The target is a DUF1540 domain-containing protein.

Target sequence: MTTSTEMPTVAECTVTGCSYNHDGCHAYAITVSGENGSADCGTFVPLNTKGGLDRVVAQVGACSRADCTYNSSLECTASGVRVGPGSGGHAANCLTYTPR

Starting binder sequence: PSAEEALDAFARELERTRDVRRARRRARRIARRFSGRSRRLLRDAMHQIIALYASGEGSDEDLAIILRDGAYFLRQ

This is the structural model for those sequences.
Amino acid sequence: MTTSTEMPTVAECTVTGCSYNHDGCHAYAITVSGENGSADCGTFVPLNTKGGLDRVVAQVGACSRADCTYNSSLECTASGVRVGPGSGGHAANCLTYTPR
Amino acid sequence: PSAEEALDAFARELERTRDVRRARRRARRIARRFSGRSRRLLRDAMHQIIALYASGEGSDEDLAIILRDGAYFLRQ
Repeated sequence: MTTSTEMPTVAECTVTGCSYNHDGCHAYAITVSGENGSADCGTFVPLNTKGGLDRVVAQVGACSRADCTYNSSLECTASGVRVGPGSGGHAANCLTYTPR
Repeated sequence: PSAEEALDAFARELERTRDVRRARRRARRIARRFSGRSRRLLRDAMHQIIALYASGEGSDEDLAIILRDGAYFLRQ
């Protein structure tokens, strides 16, 4: 069996206030971090100006939430991740995060 | 030493060496020298550049956009 080593994609991002989000996440890659039971998108930028790479779907480049069932050696093994609003509606969270 | 200057220097070194493993280590060292918003934005921009070179499929145009966005966001 031959498999390609790939970072999972950000299959969906519903955080419309993020500068990288215009019909999905257009950062080249995101990082996931956070503490106290949350898994935050560390790439979130809350500016009115849109940026990113128009033809790229972001990948998950690294994840420091080692307590997630999908985390292996600080890399995500999910097939894809969803990012959405966190508590209070101001932050972007990895909604795929599943603590053990 | 500004976060913007550090980002630019990081990108130039990685472009020259193409050594992604060393770049990952260097990015952690660079990020520790900053705090708060600057640390977060700089770390993120460096990680995007690393991912670009690790993929082997990124272009010079992609790099330029990552750097432009990173510098812009750092100034806000």

Nothing here is measured experimentally; all structures and effects on binding are computational predictions.

The first mutant is p.Asp44Ala, in the binder's third helix, where the aspartate lies against target Thr43 and hydrogen-bonds to it. With this change installed, the binder is predicted to be far superior, and it becomes the current lead. Alanine still touches Thr43, while binder Leu41 reaches target Val45 and binder Gln48 settles against target Tyr20 and Ala27. Binder Tyr72 gives up its hydrogen bond to target Thr49. A small, uncharged side chain probably lets the helix sit more snugly and avoids the cost of burying a carboxylate.

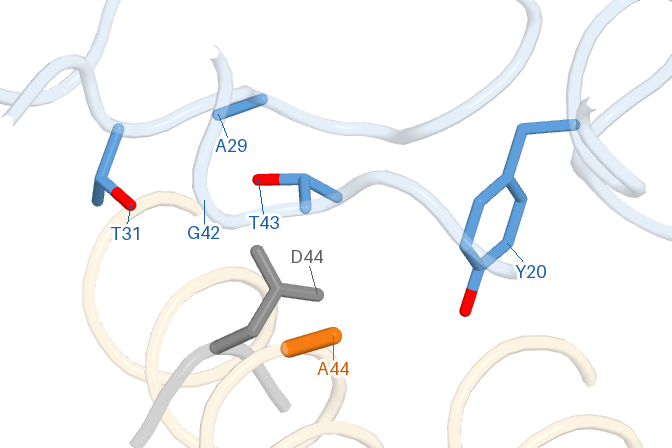
The p.Asp44Ala site, with the old side chain in gray, the new one in orange, and target residues including Tyr20, Gly42 and Thr43 in blue. In every panel, a dashed line is a polar contact in that particular model; the description keeps to bonds found in a majority of the models.

Next, p.Ala44His replaces that same methyl group resting on target Thr43. Following this change, the target is expected to be bound far worse than by the current lead. Histidine hydrogen-bonds to the backbone of target Gly42 and Phe44, but binder Gln48 loses contact with target Tyr20, and binder Asp69 with target Gly51. The ring seems to prop the helix away, at a cost its hydrogen bonds cannot repay.

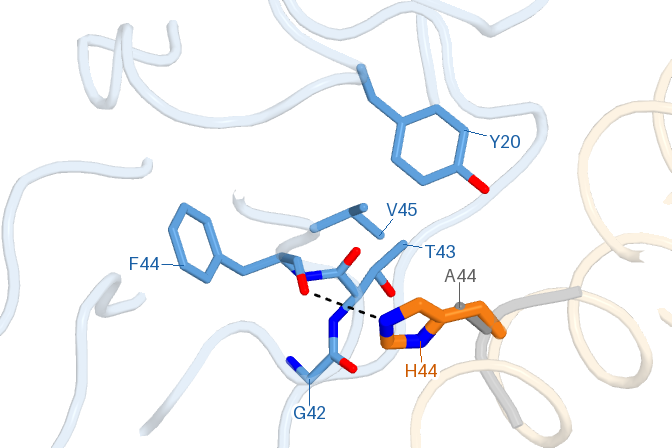
Binder p.Ala44His beside target Gly42, Thr43 and Phe44.

A triple mutant combines p.Gln48Tyr, p.Asp62Gln and p.Tyr72Asn. Binder Gln48 hydrogen-bonds to target Tyr20 and the Tyr28 backbone; in the fourth helix, Asp62 touches target Tyr28 and Leu53, and Tyr72 touches target Thr49. When these changes are applied, predicted binding weakens sharply. No reliable binding mode emerges. Losing the glutamine's hydrogen bonds is a plausible cause, but the three effects cannot be separated.

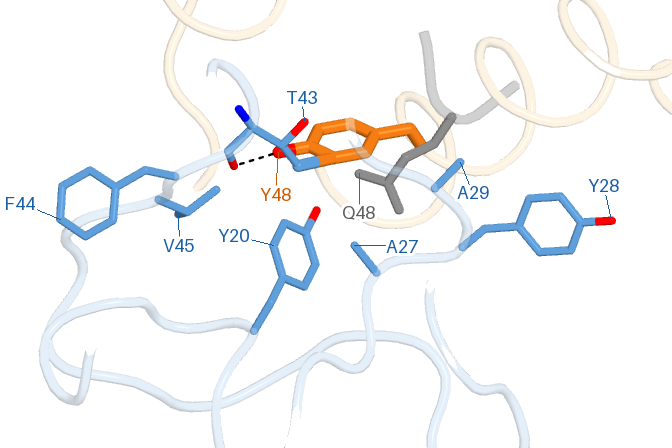
Binder p.Gln48Tyr with target Tyr20, Ala27 and Tyr28.

On its own, p.Asp62Ile alters the aspartate beside target Tyr28 and Leu53. In silico, affinity declines steeply relative to the current lead. Isoleucine touches the same residues, but binder Ile66 loses target Tyr28 and binder Gln48 loses target Tyr20. Greasy neighbours do not guarantee that a greasy side chain fits, and the branched shape may disturb the surrounding packing.

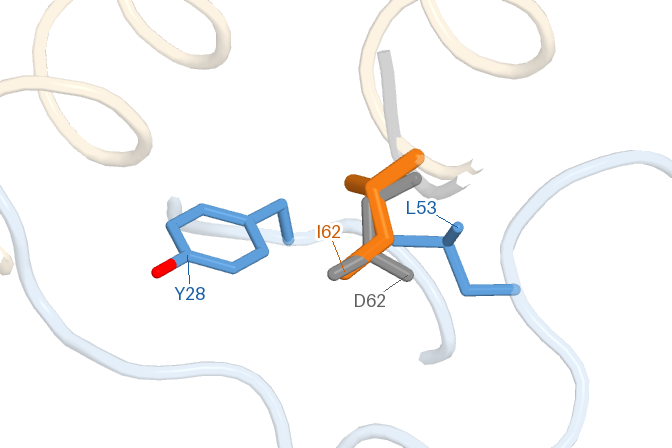
Binder p.Asp62Ile with target Tyr28 and Leu53.

The next mutant pairs p.Arg40Ala with p.Phe73Leu. Binder Arg40 only grazes target Phe44, whereas binder Phe73 nestles among target Ser19, Tyr20, Val45 and Leu47. With both installed, the binder is predicted to be far inferior. The model cannot place it with confidence. I suspect leucine underfills the space the ring occupies, although this pair does not isolate that effect.

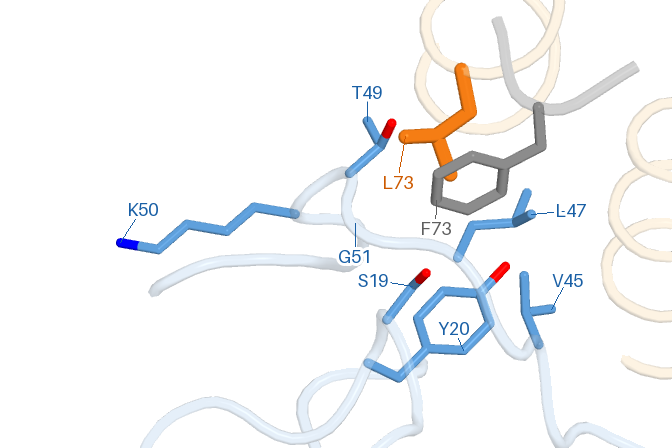
Binder p.Phe73Leu among target Ser19, Tyr20, Val45 and Leu47.

In the fourth helix, p.Ile66Ala and p.Asp69Lys come together. The isoleucine leans on target Tyr28, and the aspartate touches target Gly51 and hydrogen-bonds to the Gly52 backbone. Following these changes, the target is expected to be held much less well. No dependable complex is obtained. Trimming a hydrophobic contact could be responsible, as could swapping a hydrogen-bond acceptor for a long, positive donor.

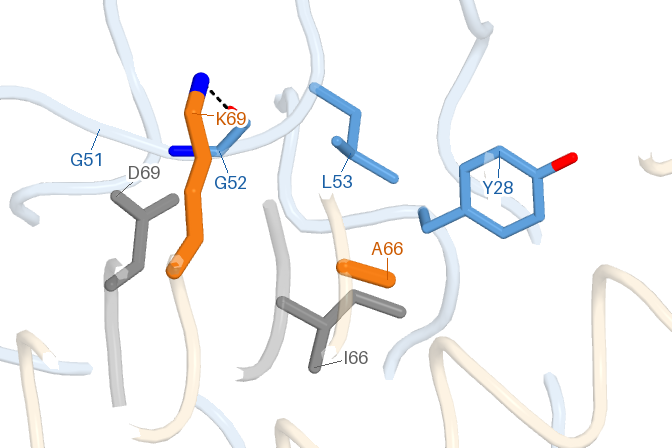
Binder p.Ile66Ala and p.Asp69Lys with target Tyr28, Gly51, Gly52 and Leu53.

Another pair, p.Asp62Pro and p.Tyr72Phe, changes the residues that meet target Tyr28 and Leu53, and target Thr49, respectively. When they are applied, modelled binding weakens greatly. The binder's placement is again uncertain. Proline lacks the backbone NH that helices use and may distort this one, though the missing tyrosine hydroxyl could also matter.

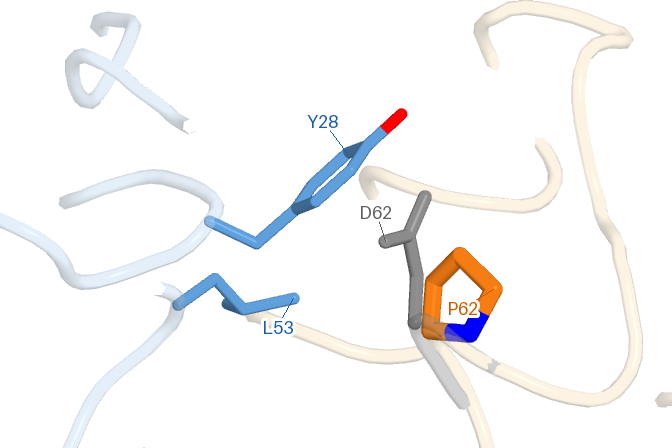
Binder p.Asp62Pro, laid onto the earlier design's pose, with target Tyr28 and Leu53.

The single change p.Arg40Glu reverses the charge of the residue that brushes target Phe44. In silico, affinity is about on par with the current lead, which stays in place. Glutamate makes no lasting contact with the target, so the position appears peripheral in this design. That adds to the suspicion that Phe73 was the important loss in the p.Arg40Ala and p.Phe73Leu pair.

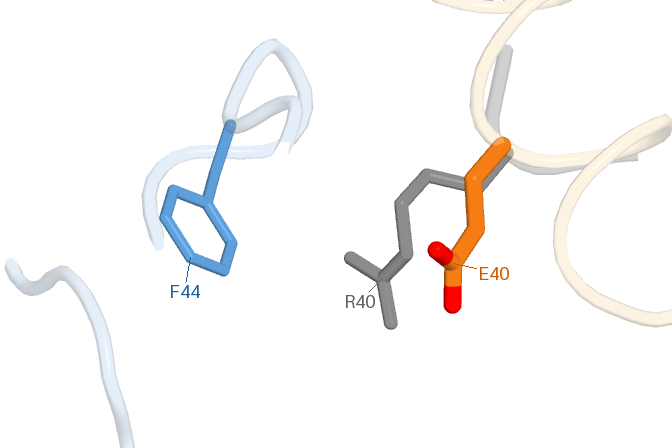
Binder p.Arg40Glu near target Phe44.

Now p.Ala44Asp, p.Leu52Phe and p.Ile65Met are combined, at residues touching target Thr43, Tyr28 and Leu53, respectively. With these installed, the binder is computed to be much poorer. Each new side chain keeps its partner, and the aspartate regains its hydrogen bond to Thr43, but binder Gln48 slips off target Tyr20 and Ala27. This undoes packing gained with alanine, so Asp44 is the likely culprit, leaving the other two changes hard to judge.

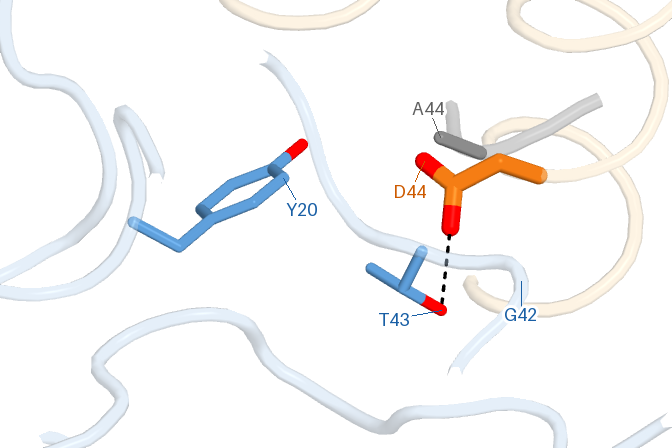
Binder p.Ala44Asp with target Tyr20, Gly42 and Thr43.

Along the third helix come p.Arg40Lys, p.Gln48Trp and p.Ala51Met. Binder Arg40 skims target Phe44, Gln48 hydrogen-bonds to target Tyr20 and Tyr28, and Ala51 sits against that same Tyr28. Following these changes, the target is predicted to be bound far more weakly. The model finds no convincing arrangement. Two enlarged side chains may crowd Tyr28, and as with tyrosine, an aromatic at binder position 48 removes the amide's hydrogen bonding.

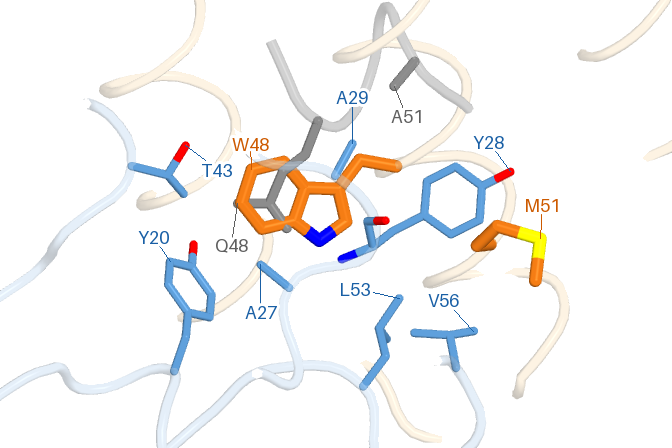
Binder p.Gln48Trp and p.Ala51Met with target Tyr20, Tyr28 and Leu53.

With p.Asp69Leu, the only change is to the aspartate that touches target Gly51 and hydrogen-bonds to the Gly52 backbone. When it is applied, binding is expected to weaken. Leucine lies against both glycines and binder Ile66 picks up target Leu53, but the hydrogen bond is gone. The exposed backbone of this loop apparently prefers an acceptor, which neither leucine nor the earlier lysine supplies.

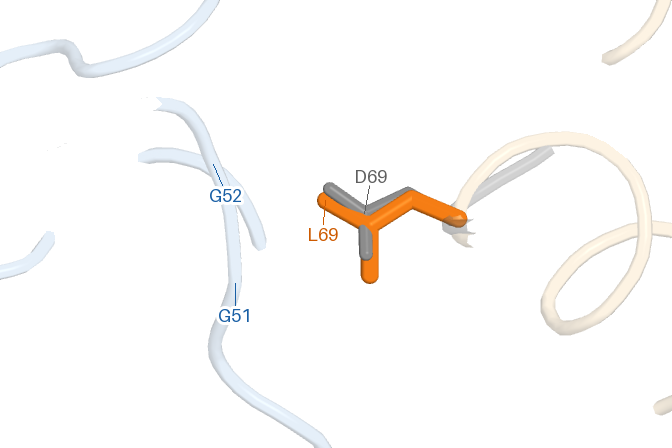
Binder p.Asp69Leu against target Gly51 and Gly52.

The mutant p.Phe73Arg replaces the ring held among target Ser19, Tyr20, Val45 and Leu47. In silico, affinity falls far below that of the current lead. No trustworthy binding mode remains, and this time a single change is responsible. A flexible, charged chain presumably suits this largely hydrophobic patch poorly; taken with the leucine mutant, the result suggests a need for the broad aromatic ring.

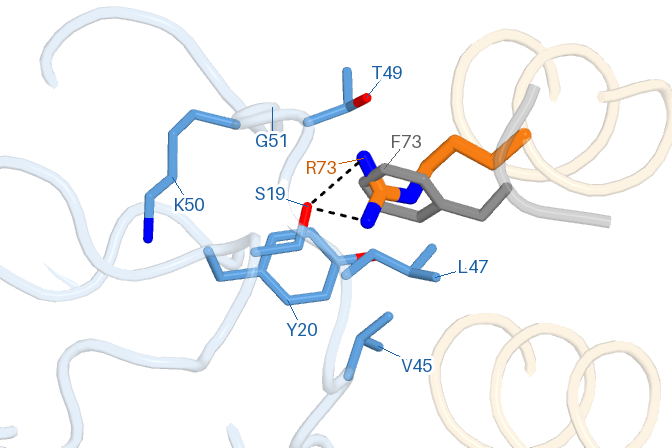
Binder p.Phe73Arg among target Ser19, Tyr20, Val45 and Leu47.

Next are p.His47Ile and p.Gly58Ala. Binder His47 rests on Thr31 in a target strand, and binder Gly58, in a loop, scarcely reaches target Tyr28. With both installed, the binder is predicted to be far better, and it takes over as the current lead. Isoleucine spans target Thr31, Gly61 and Ala62, while the new alanine has no persistent target contact. Binder Arg24 and Arg40 gain hydrogen bonds to the backbone of target Gly61 and Gly42, respectively, although a few contacts elsewhere lapse. A better hydrophobic fit at position 47 is the natural explanation, but an effect of Ala58 on the loop is not excluded.

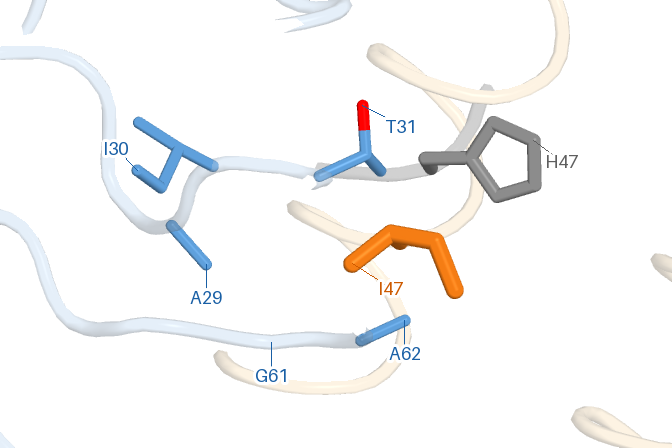
Binder p.His47Ile with target Thr31, Gly61 and Ala62.

On this new background come p.Ala44Asn, p.Asp62Phe and p.Tyr72Glu. Binder Ala44 touches target Thr43, Asp62 touches target Leu53, and Tyr72 again hydrogen-bonds to target Thr49. Following these changes, the target is expected to be bound far worse. The binder shifts position: its phenylalanine reaches target Tyr28, Leu53 and Val56, but the glutamate hardly meets Thr49, and binder Ile47 loses target Thr31 and Ala62. Blame cannot be assigned, though the result fits the earlier trouble with larger residues at binder positions 44 and 62.

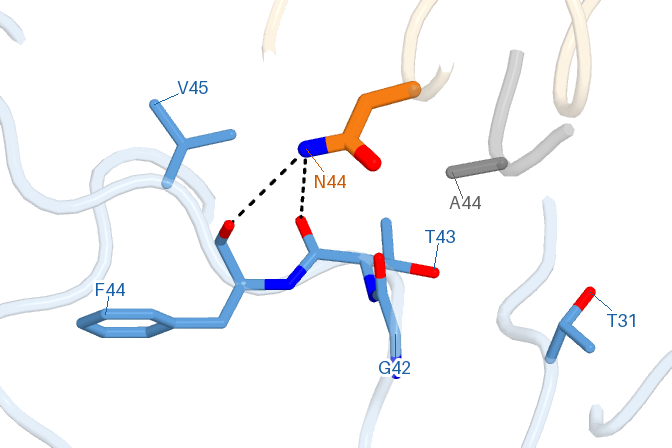
Binder p.Ala44Asn with target Gly42, Thr43 and Phe44.

The change p.Arg43Leu shortens a side chain lying on target Thr31. When it is applied, predicted binding stays about the same, and the current lead is kept. Leucine only just reaches Thr31, while binder Arg24 forms a salt bridge with target Glu75 and binder Arg28 touches target Leu74. Either these gains offset the loss or the original contact contributes little.

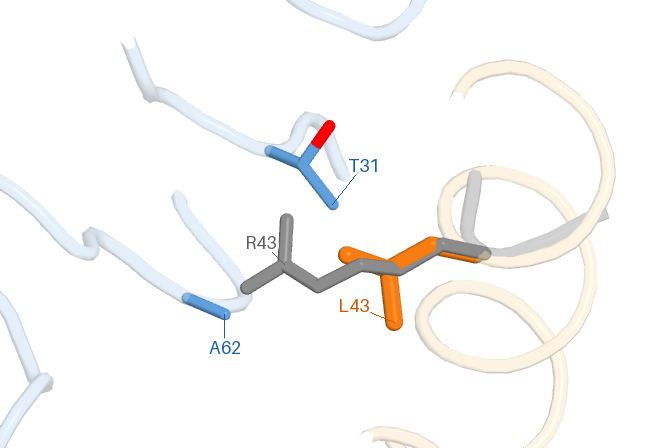
Binder p.Arg43Leu with target Thr31 and Ala62.

The mutant carrying p.Arg28Phe, p.Ala45Ser and p.Ala71Arg alters the second, third and fourth helices, at residues with no consistent target contact in the current lead. In silico, affinity improves, and all three changes are carried forward. The phenylalanine settles against target Ala62, Ser64 and Leu74, and nearby binder Arg24 touches Leu74 and forms the salt bridge with target Glu75. Binder Ile66 loses target Leu53. Since Ser45 and Arg71 remain off the interface, the ring probably drives the gain by extending the buried surface, though it is not tested alone.

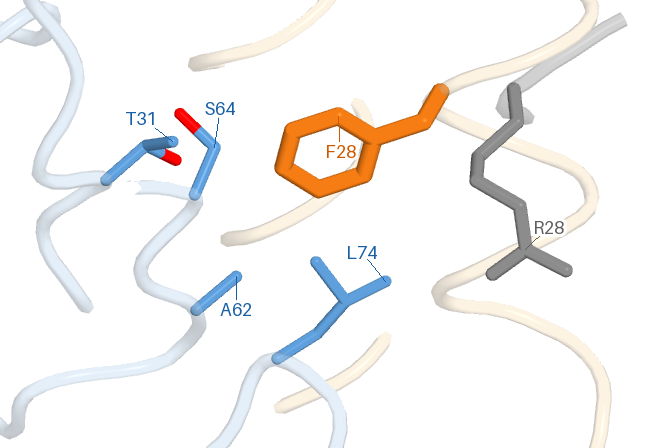
Binder p.Arg28Phe with target Ala62, Ser64 and Leu74.

Then p.Phe28Trp enlarges that ring on target Ala62, Ser64 and Leu74. With it installed, the binder is predicted to be inferior to the current lead. Tryptophan keeps only Ala62, while binder Arg24 loses target Leu74 and binder Ile47 loses target Thr31. The indole seems too large to lie as neatly as phenylalanine does.

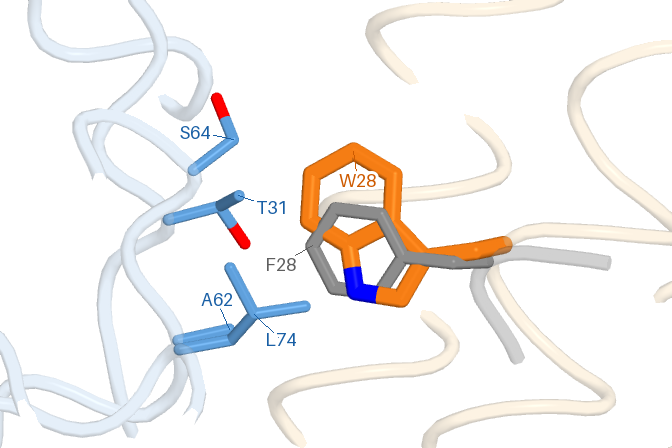
Binder p.Phe28Trp with target Thr31, Ala62, Ser64 and Leu74.

Another mutant combines p.Arg24Pro, p.Arg43Lys and p.Ile65Thr. Binder Arg24 hydrogen-bonds to the target Gly61 backbone, touches Ala62 and Leu74, and pairs with Glu75; binder Arg43 and Ile65 touch target Thr31 and Leu53, respectively. Following these changes, the target is expected to be bound less well. Proline makes no stable contact, and binder Phe28 comes off its patch altogether. Lysine only skirts Thr31, and threonine keeps Leu53. Given that leucine was tolerated at position 43, losing Arg24 and perhaps distorting its helix looks the likeliest cause, though the threonine may contribute.

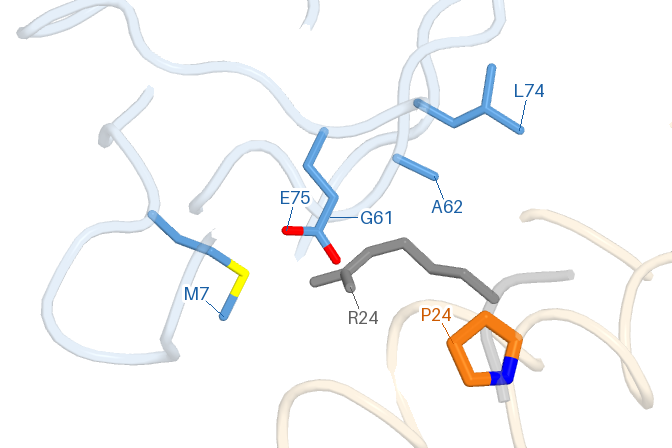
Binder p.Arg24Pro with target Gly61, Ala62, Leu74 and Glu75.

The best design overall carries p.Arg28Phe, p.Asp44Ala, p.Ala45Ser, p.His47Ile, p.Gly58Ala and p.Ala71Arg. It is predicted to bind far better than the starting design, with a confidently modelled interface.

Final binder sequence: PSAEEALDAFARELERTRDVRRARRRAFRIARRFSGRSRRLLRASMIQIIALYASGEASDEDLAIILRDGRYFLRQ

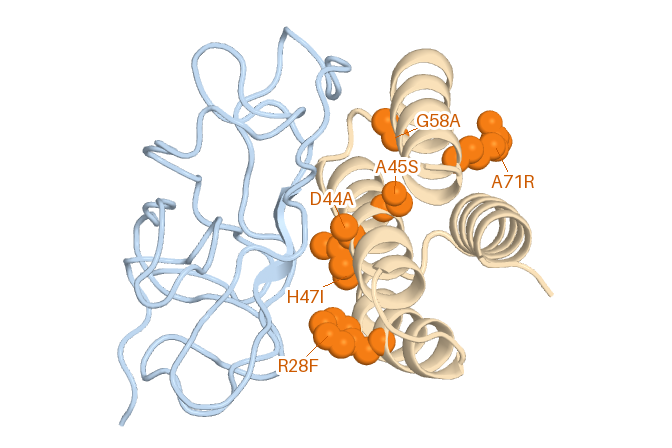
The whole final complex, with the target in pale blue, the binder in pale orange and the side chains that differ from the start as orange spheres.

For this target, the predictions favor a closely seated third helix: a small alanine at binder position 44 against target Thr43, a hydrophobic isoleucine at 47 across target Thr31, Gly61 and Ala62, and a glutamine at 48 hydrogen-bonding to target Tyr20 and the Tyr28 backbone. Binder Ala51, Leu52, Ser55 and Ile66 surround that Tyr28, though none is tested alone.

On the fourth helix, they favor Phe73 in the patch around target Tyr20, Val45 and Leu47, an acceptor such as Asp69 for the target Gly52 backbone, and keeping Asp62 beside target Leu53. On the second, they favor Phe28 on target Ala62, Ser64 and Leu74, with Arg24 reaching target Glu75. Binder positions 40 and 43 look more forgiving, although Arg40 is varied only before it gains its backbone hydrogen bonds.

The predictions argue against larger polar residues at binder position 44, isoleucine at 62, leucine at 69, arginine at 73 and tryptophan at 28. Aromatics at 48 and prolines in the contacting helices also look unfavorable, on the weaker evidence of combined changes.